Side-chain replacements in an antibody against a RelE/ParE family toxin

The target, a type II toxin-antitoxin system RelE/ParE family toxin from Eubacteriales: MAYSVIMLPAAEEDYREILRYLDRRFESPQAIRTLNQRLREALENLRETPRMYAFSTDEVLRQRGYHKFLIGNYVVLFQIDETNQVVEIYRIFHGSQNYAKYL

The starting binder, an antibody Fv with heavy-chain and light-chain variable domains: VH: EVKLVESGGGLVQPGGSLRLACATSGFNFKYFVMSWVRQPPGKALEWLGFIQSESRGSTTEYSASVKGRFTISRDNSQSSLYLQMNTLRAEDSATYYCARHAEWLFWNLEYWGQGTLVTVSA VL: DIVMTQSPSSLAVSAGEKVTMNCKSSQSLLDKALQEYMLAWYQQKPGQSPKLLIYWLDARASGVPDRFTGSGSGTDFALTISSVQAEDLAVYYCKQSLNGITFGGGTKLEIK

Here is the predicted structure of the unmutated complex.
């Protein structure tokens, strides 16, 4: 049975902020659509094989059970609820951020 | 396997009421936005409204054509969606579908049931 | 409200031919934040419920053959089937989801 992949409200807002930044910084619809495509592909992988992505290498995040994948320069943090077969996408940060502080 | 099955359709007189149900399985129902869509015989699809996921408060939105007469509700413990239809009119005669939205911002109606027929006639 | 107009209302072609059907919206369907057109195409075969084919203008849903192609911009959109097959007999609906949800009137495709 495939997993349900859920974007938590904070992750949705993170993504909207990223899109607003890309629009202001680059004024390039194609950059935004490329990011959308990468996210869409990653979410499909999560539905089928969520454990293909490693646990976070940050020790604090790993101890809390966070997994991660990249879309461009952005890190997507998620957890797997095996009991309910749900993947919860918690947050999306720029790769240069110290995102462990905000969890 | 995702599965949606509508029931409760039938013949009803104008001014009457009917309650439709959509039984779901194969997915975590409470996490998904659900819609009702109808199709009069030989005519186009018409979206009626949606109900939000549990985490977003299960709030509802309706098309102008049914607002005030129809109520969408959900029972997440039974993975079931409902449509209460009041003050029915002849133009409400249609096949009624439930549909599951995609998991996030796509607003696509990804899975559909087989439909249940409602006939409103004197 | 956003009005969706499809043309033609019906057409018939031979298997193997290319078809294009059109959908026009009363206003642009571009979501400026997402930079995606909130436009989808649904296929409804006789006696069946609708099936999602294309969303965000040109993204194929899972399992949809690559002979189905969405295109357009602004208010003018098209669905193209590059080599029509017998199983493509259906009514095709465009749908907007920028402001509420509205379906077009449908285009019936018949195979000669």
């Amino acid at each position: 049975m495939a997993y349900s992949v859920i974007m938590l409200p904070a992750a949705e807002e993170d993504y909207r902020e990223i899109l607003r930044y890309l629009d202001r910084r680059f004024e390039s619809p194609q950059a935004i659509r490329t990011l959308n495509q990468r996210l869409r592909e990653a979410l499909e992988n999560l539905r089928e094989t969520p454990r293909m992505y490693a646990f976070s290498t940050d020790e604090v995040l790993r101890q809390r059970g966070y997994h991660k994948f990249l879309i461009g320069n952005y890190v997507v943090l998620f957890q797997i609820d095996e009991t309910n077969q749900v993947v919860e996408i918690y947050r999306i940060f720029h790769g240069s951020q110290n995102y462990a502080k905000y969890l | 396997e995702v599965k949606l099955v509508e029931s409760g359709g039938g013949l009803v007189q104008p001014g009457g009421s009917l309650r439709l149900a959509c039984a779901t399985s194969g997915f975590n129902f409470k996490y998904f936005v659900m819609s009702w869509v109808r199709q009069p015989p030989g005519k186009a699809l018409e979206w009626l409204g949606f109900i939000q996921s549990e985490s977003r408060g299960s709030t509802t939105e309706y098309s102008a054509s049914v607002k005030g007469r129809f109520t969408i509700s959900r029972d997440n413990s039974q993975s079931s969606l409902y449509l209460q239809m009041n003050t029915l009119r002849a133009e409400d005669s249609a096949t009624y579908y439930c549909a599951r939205h995609a998991e996030w911002l796509f607003w696509n109606l990804e899975y559909w049931g087989q439909g249940t027929l409602v006939t409103v006639s004197a | 409200d956003i009005v969706m107009t499809q043309s033609p209302s019906s057409l018939a072609v031979s298997a193997g031919e290319k078809v294009t059907m059109n959908c026009k919206s009363s206003q642009s369907l571009l979501d400026k934040a997402l930079q995606e057109y909130m436009l989808a195409w649904y296929q409804q075969k006789p006696g069946q419920s609708p099936k999602l084919l294309i969303y965000w203008l040109d993204a194929r849903a899972s399992g949809v053959p690559d002979r189905f192609t969405g295109s357009g911009s602004g208010t003018d959109f098209a669905l193209t089937i590059s080599s029509v097959q017998a199983e493509d007999l259906a009514v095709y609906y465009c749908k907007q989801s920028l402001n509420g949800i509205t379906f077009g009137g449908g285009t019936k495709l018949e195979i000669k």

The site spans strands and helices of the toxin. The antibody's heavy-chain loops reach the strand from S4 to M7, the neighboring N84 and V86, and the helical residues E12, L39, L43 and R47. The light chain meets the helical surface from P29 to R40. Residues are numbered sequentially along each chain, not by an antibody scheme.

All structures and outcomes here are model predictions, not experimental measurements. Each mutant is compared with the parent sequence, the best design so far, and its replacements carry forward only if it does better.

Q: Would heavy-chain Y31D hurt the binder's grip on the target?

A: Yes, it is predicted to weaken binding. Heavy-chain Y31, in CDR-H1, rests against target I6 and V86. Aspartate keeps I6 but loses V86, and puts a negative charge near target E88. Less nonpolar contact and some repulsion probably outweigh the new contacts that CDR-H3 makes elsewhere.

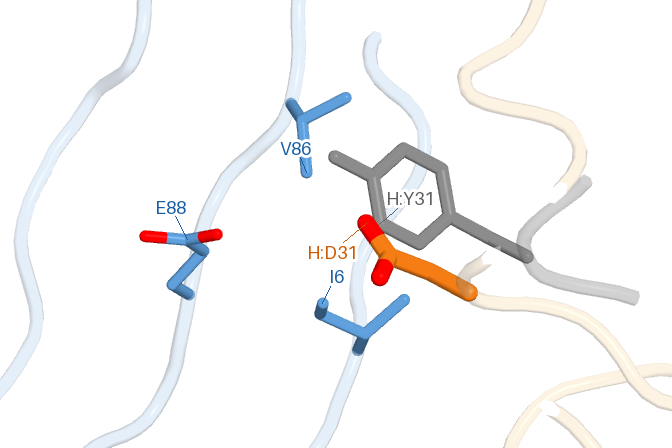
Heavy-chain Y31D beside target I6, V86 and E88, with the old side chain gray, the new one orange and target residues blue. Here and below, any dashes link polar atoms that lie close in one sampled model; the discussion ignores those that don't recur across predictions.

Q: Suppose heavy-chain E103Q/F106V were introduced. What would happen to binding?

A: Probably little change, according to the model. Both positions are in CDR-H3. Glutamine gives up E103's salt bridge to target R47 and moves from target V5 to I6, while position 106 has no lasting contact with either side chain. Light-chain E36 gains a salt bridge to target R33, which may offset the loss.

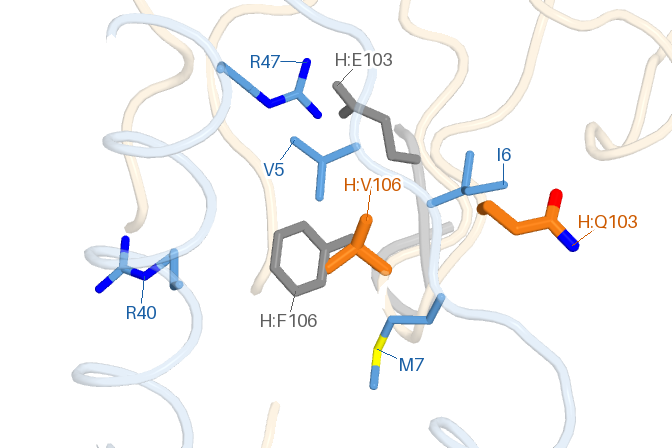
Heavy-chain E103Q/F106V with target V5, I6, M7, R40 and R47.

Q: Tell me plainly whether heavy-chain R56Y helps or harms binding.

A: Neither, really, in this prediction. Heavy-chain R56, in CDR-H2, hydrogen-bonds to the backbone of target M7 and forms a salt bridge with E12. Tyrosine keeps the backbone bond, hydrogen-bonds to E12 and lays its ring against P9 and E12. Trading a charge pair for ring contact seems to come out even, and the parent sequence stays.

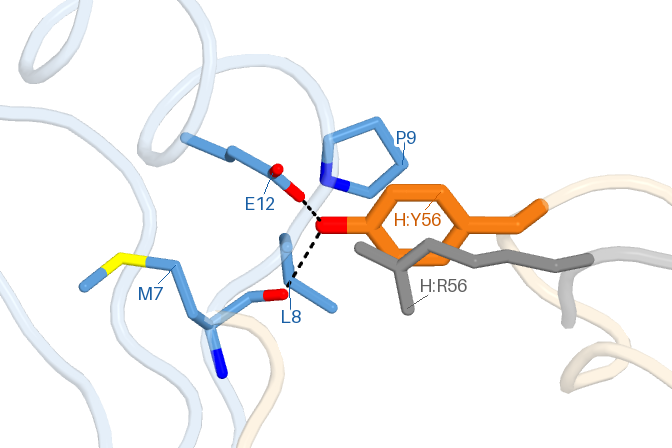
Heavy-chain R56Y with target M7, L8, P9 and E12.

Q: What would you expect light-chain L34V to do to binding strength, if anything?

A: Probably nothing, the model suggests. Light-chain L34, in CDR-L1, makes a backbone hydrogen bond to target N36. Valine preserves it and also touches target L19, apparently too small an addition to matter.

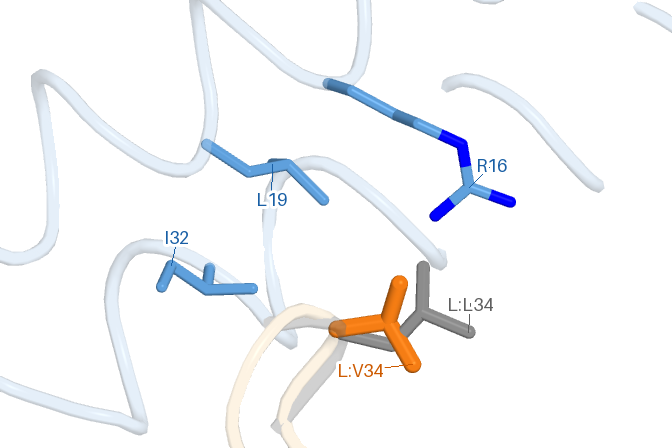
Light-chain L34V near target R16, L19 and I32.

Q: If we swap in heavy-chain F32Y/W104I, does the binder hold on any differently?

A: Yes, it is predicted to lose some hold. Heavy-chain W104, in CDR-H3, lies against the hydrophobic target residues M7, L39 and L43, and the smaller isoleucine keeps none of these contacts. In CDR-H1, F32Y shifts the ring from target S4 to I6. Losing the tryptophan is the likelier cause, though this double mutant cannot separate the two.

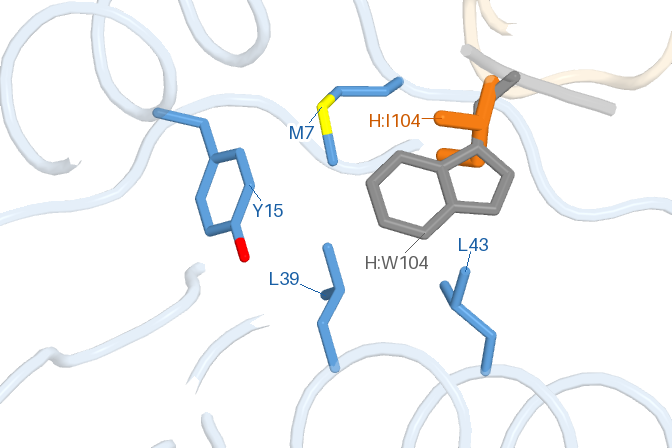
Heavy-chain W104I with target M7, Y15, L39 and L43.

Q: Does heavy-chain G26L with light-chain L34N hurt binding?

A: No, predicted binding is essentially unchanged. Heavy-chain position 26, in CDR-H1, stays clear of the target as glycine or leucine. Light-chain N34 keeps the bond to target N36, as one would expect of a bond made through the backbone.

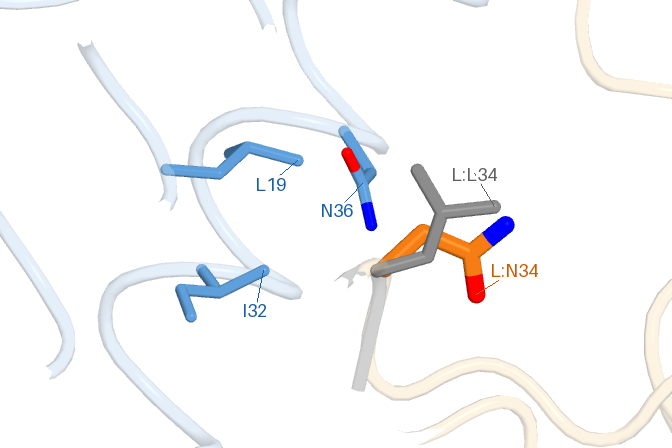
Light-chain L34N near target L19, I32 and N36.

Q: Would light-chain Q35Y loosen the binder's grip?

A: No, modelled binding holds steady. Light-chain Q35, in CDR-L1, sits against target P29 and I32. Tyrosine keeps both, reaches R33 and hydrogen-bonds to target D23. These additions look useful, and the contacts do not explain why they bring no gain.

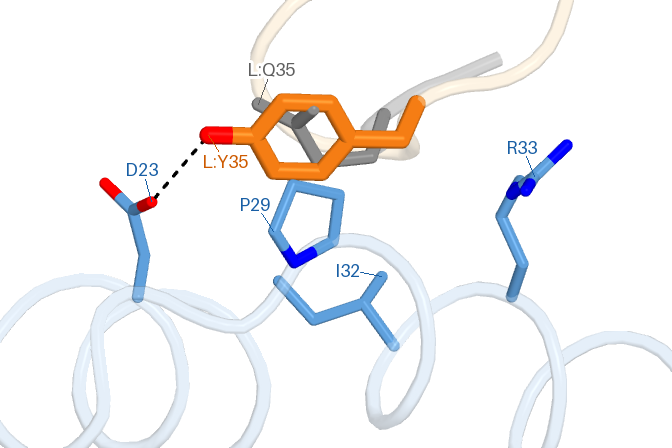
Light-chain Q35Y with target D23, P29, I32 and R33.

Q: Suppose light-chain Q35W were introduced. What would happen?

A: Little change in binding is expected. Tryptophan keeps target I32 but lets go of P29. With glutamine, tyrosine and tryptophan faring alike, this position seems tolerant, and extra bulk earns nothing.

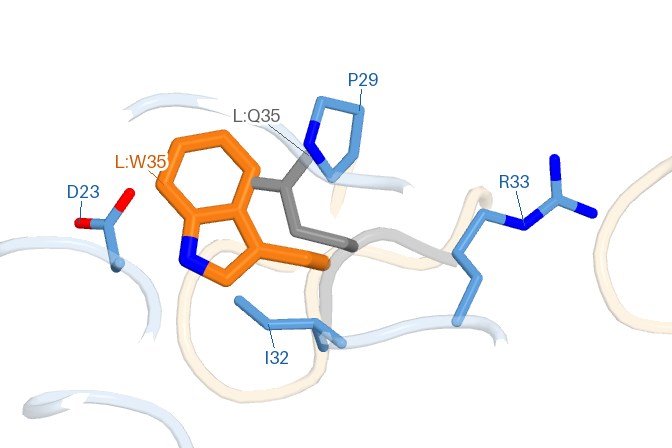
Light-chain Q35W near target D23, P29, I32 and R33.

Q: Does heavy-chain E103D help or harm binding?

A: Neither, as modelled. Aspartate keeps the charge but is a carbon shorter. It loses target V5 and the salt bridge to R47, and only grazes L43. Next door, heavy-chain W104 exchanges target L43 for E12. Together with the earlier glutamine mutant, this suggests that the R47 salt bridge is dispensable.

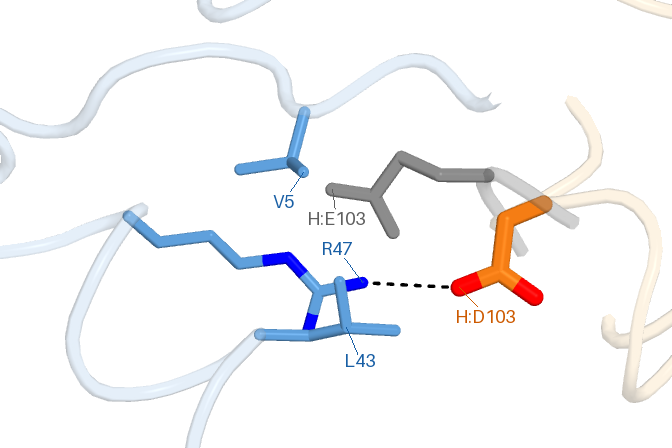
Heavy-chain E103D near target V5, L43 and R47.

Q: What effect, if any, would you expect from heavy-chain L105I?

A: Probably none on predicted binding. Neither leucine nor its isomer makes lasting contact with the target from this CDR-H3 position. The neighboring heavy-chain F106 now touches target L43, to no evident benefit.

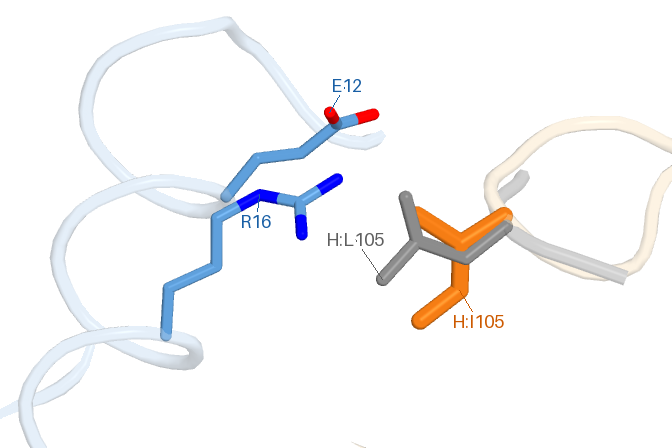
Heavy-chain L105I near target E12 and R16.

Q: If we swap in light-chain L34F, does the binder hold on any differently?

A: Yes, it is predicted to hold on better. Phenylalanine keeps the backbone bond to target N36 and sets its ring against Y15, R16 and L19. An aromatic ring suits those neighbors: another ring, arginine's long stem and a leucine. It seems to cover a patch that leucine, valine and asparagine leave largely unused. This mutant becomes the parent sequence.

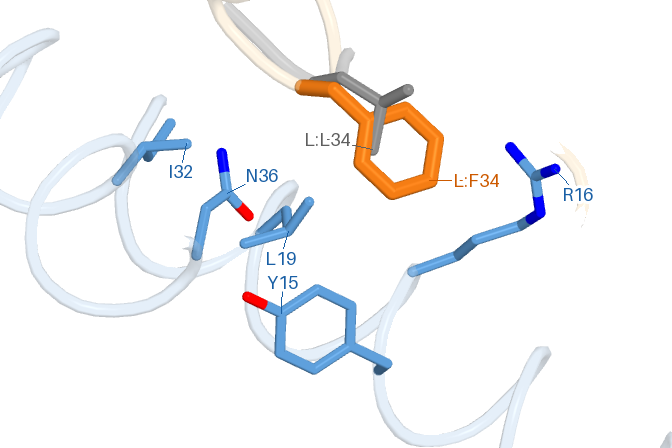
Light-chain L34F with target Y15, R16, L19, I32 and N36.

Q: Does heavy-chain R56H with light-chain F34S hurt binding?

A: Yes, the model expects it to. Light-chain S34 retains the backbone bond to target N36 but gives up Y15, R16 and L19. Heavy-chain H56 has just a hydrogen bond to target E12, where arginine had a salt bridge, the M7 backbone bond and, in this parent sequence, contact with P9. Either replacement could contribute, and both are dropped.

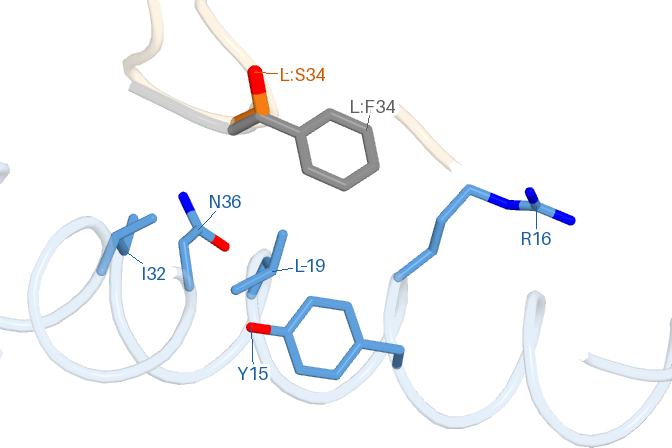
Light-chain F34S near target Y15, R16, L19, I32 and N36.

Q: Would light-chain E36R hurt the binder's grip?

A: Yes, predicted binding is far weaker. Light-chain E36, in CDR-L1, hydrogen-bonds to target N36 and lies near target R33. With arginine, the model cannot place the binder reliably, so there are no new contacts to read. A long, positive side chain next to R33 plausibly causes repulsion or crowding.

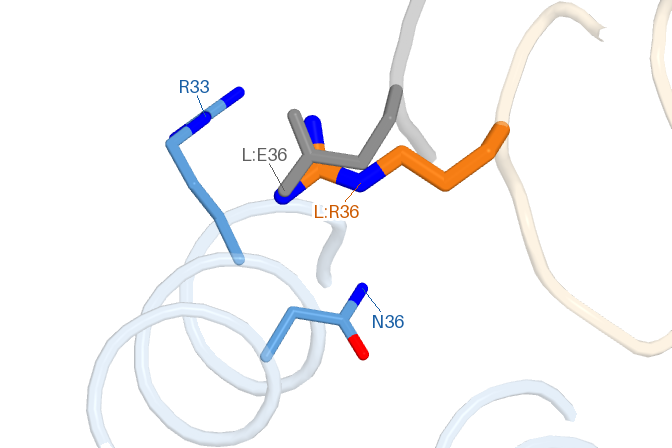
Light-chain E36R with target R33 and N36.

Q: Suppose heavy-chain R56Y were introduced now, with light-chain F34 in place. What would happen?

A: Binding would likely improve, the model says. Tyrosine again keeps the bond to the target M7 backbone and exchanges the E12 salt bridge for a hydrogen bond. Its ring now covers L8 as well as P9 and E12, and heavy-chain W104 picks up target Y15. The same replacement was neutral before, so its value appears to depend on context, perhaps because F34 seats the antibody a little differently. It joins the parent sequence.

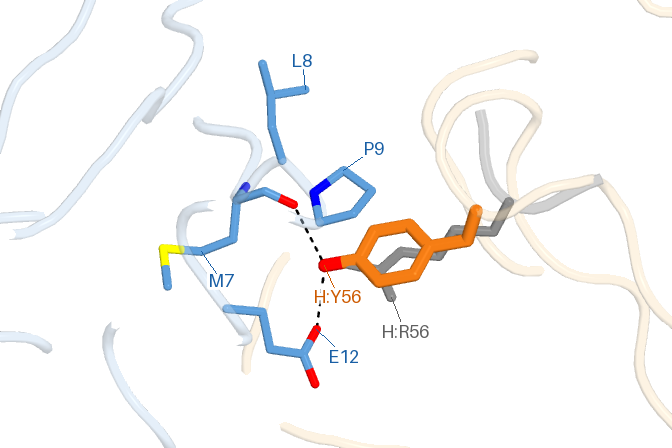
Heavy-chain R56Y against target M7, L8, P9 and E12.

Q: Plainly put, does heavy-chain Y56Q help or harm?

A: It harms predicted binding, and by a lot. Glutamine still hydrogen-bonds to target E12, but the M7 backbone bond and the close fit against L8, P9 and E12 disappear. Heavy-chain Y31 also slips off target E88. Like histidine, glutamine reaches E12 alone, whereas the longer arginine and tyrosine also engage M7. Bonding to E12 seems insufficient by itself.

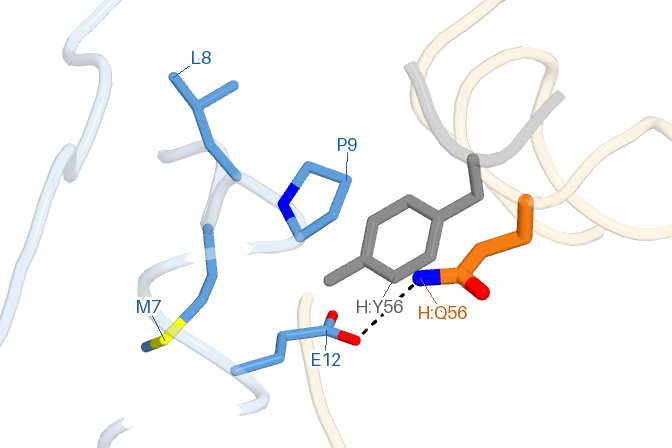
Heavy-chain Y56Q near target M7, L8, P9 and E12.

Q: What would you expect heavy-chain Y31H to do to binding?

A: Probably weaken it, going by the prediction. In this parent sequence, heavy-chain Y31 touches target I6, V86 and E88, and hydrogen-bonds to E88. Histidine keeps I6 and V86 but loses E88 altogether. Read alongside the aspartate mutant, this suggests that the position needs both a ring and the reach of tyrosine's hydroxyl. Y31 stays.

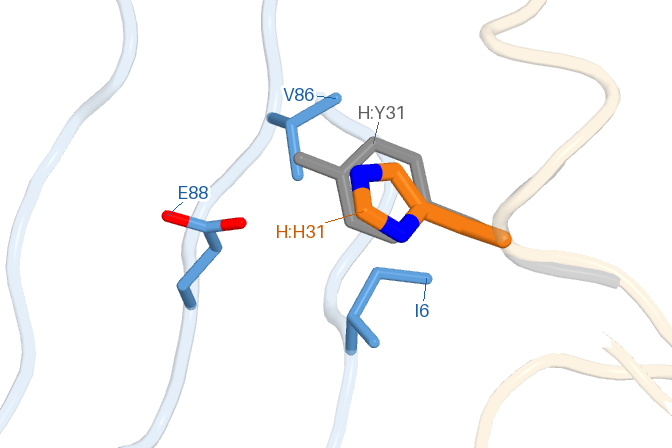
Heavy-chain Y31H with target I6, V86 and E88.

Q: If we swap in heavy-chain W107Y with light-chain A59I, does the hold change?

A: Yes, the binder is predicted to hold on better. Light-chain A59, in CDR-L2, makes no lasting contact, but the larger isoleucine reaches target R40, whose stem offers nonpolar surface. Heavy-chain W104 now meets R40 too. Heavy-chain position 107, in CDR-H3, stays off the target with either ring, though it could influence the loop's shape. Neither replacement is tested alone, so the gain belongs to the pair, and both are kept.

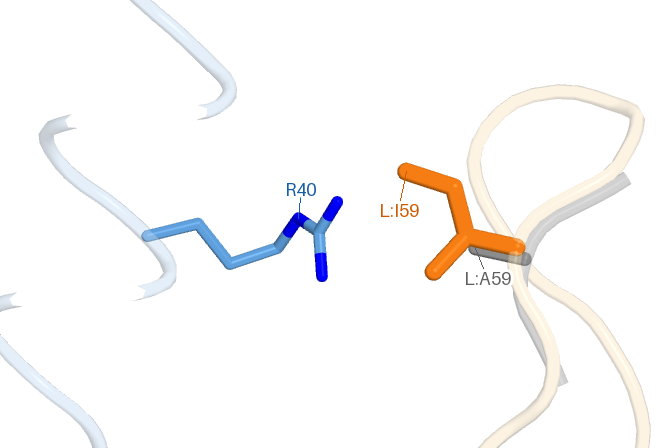
Light-chain A59I beside target R40.

That mutant is the best design overall. It carries heavy-chain R56Y/W107Y and light-chain L34F/A59I, has a confidently modelled interface, and is predicted to bind far better than the starting antibody.

The final sequence: VH: EVKLVESGGGLVQPGGSLRLACATSGFNFKYFVMSWVRQPPGKALEWLGFIQSESYGSTTEYSASVKGRFTISRDNSQSSLYLQMNTLRAEDSATYYCARHAEWLFYNLEYWGQGTLVTVSA VL: DIVMTQSPSSLAVSAGEKVTMNCKSSQSLLDKAFQEYMLAWYQQKPGQSPKLLIYWLDIRASGVPDRFTGSGSGTDFALTISSVQAEDLAVYYCKQSLNGITFGGGTKLEIK

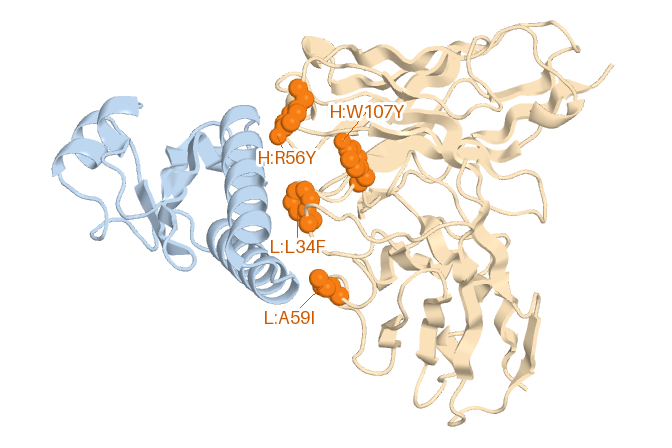
The whole final complex, with the target pale blue, the binder pale orange and side chains that differ from the start as orange spheres.

So what does this target want? The predictions favor aromatic side chains that cover nonpolar surface while preserving hydrogen bonds. Heavy-chain 31 does best as tyrosine, spanning target I6, V86 and E88. Heavy-chain 56 favors tyrosine over target L8 and P9, bonded to M7 and E12, at least when light-chain 34 is a phenylalanine against target Y15, R16 and L19. Light-chain 36 favors its glutamate beside target R33 and N36. With less certainty, since the evidence comes from double mutants, the predictions also favor tryptophan at heavy-chain 104 for target M7, L39 and L43, and isoleucine at light-chain 59 by target R40, paired with tyrosine at heavy-chain 107.

The predictions argue against a negative charge facing target E88, arginine at light-chain 36, and shorter side chains at heavy-chain 31, 56 and probably 104. They are largely indifferent to the replacements tried at light-chain 35 and heavy-chain 26, 103, 105 and 106, even those that remove the salt bridge to target R47.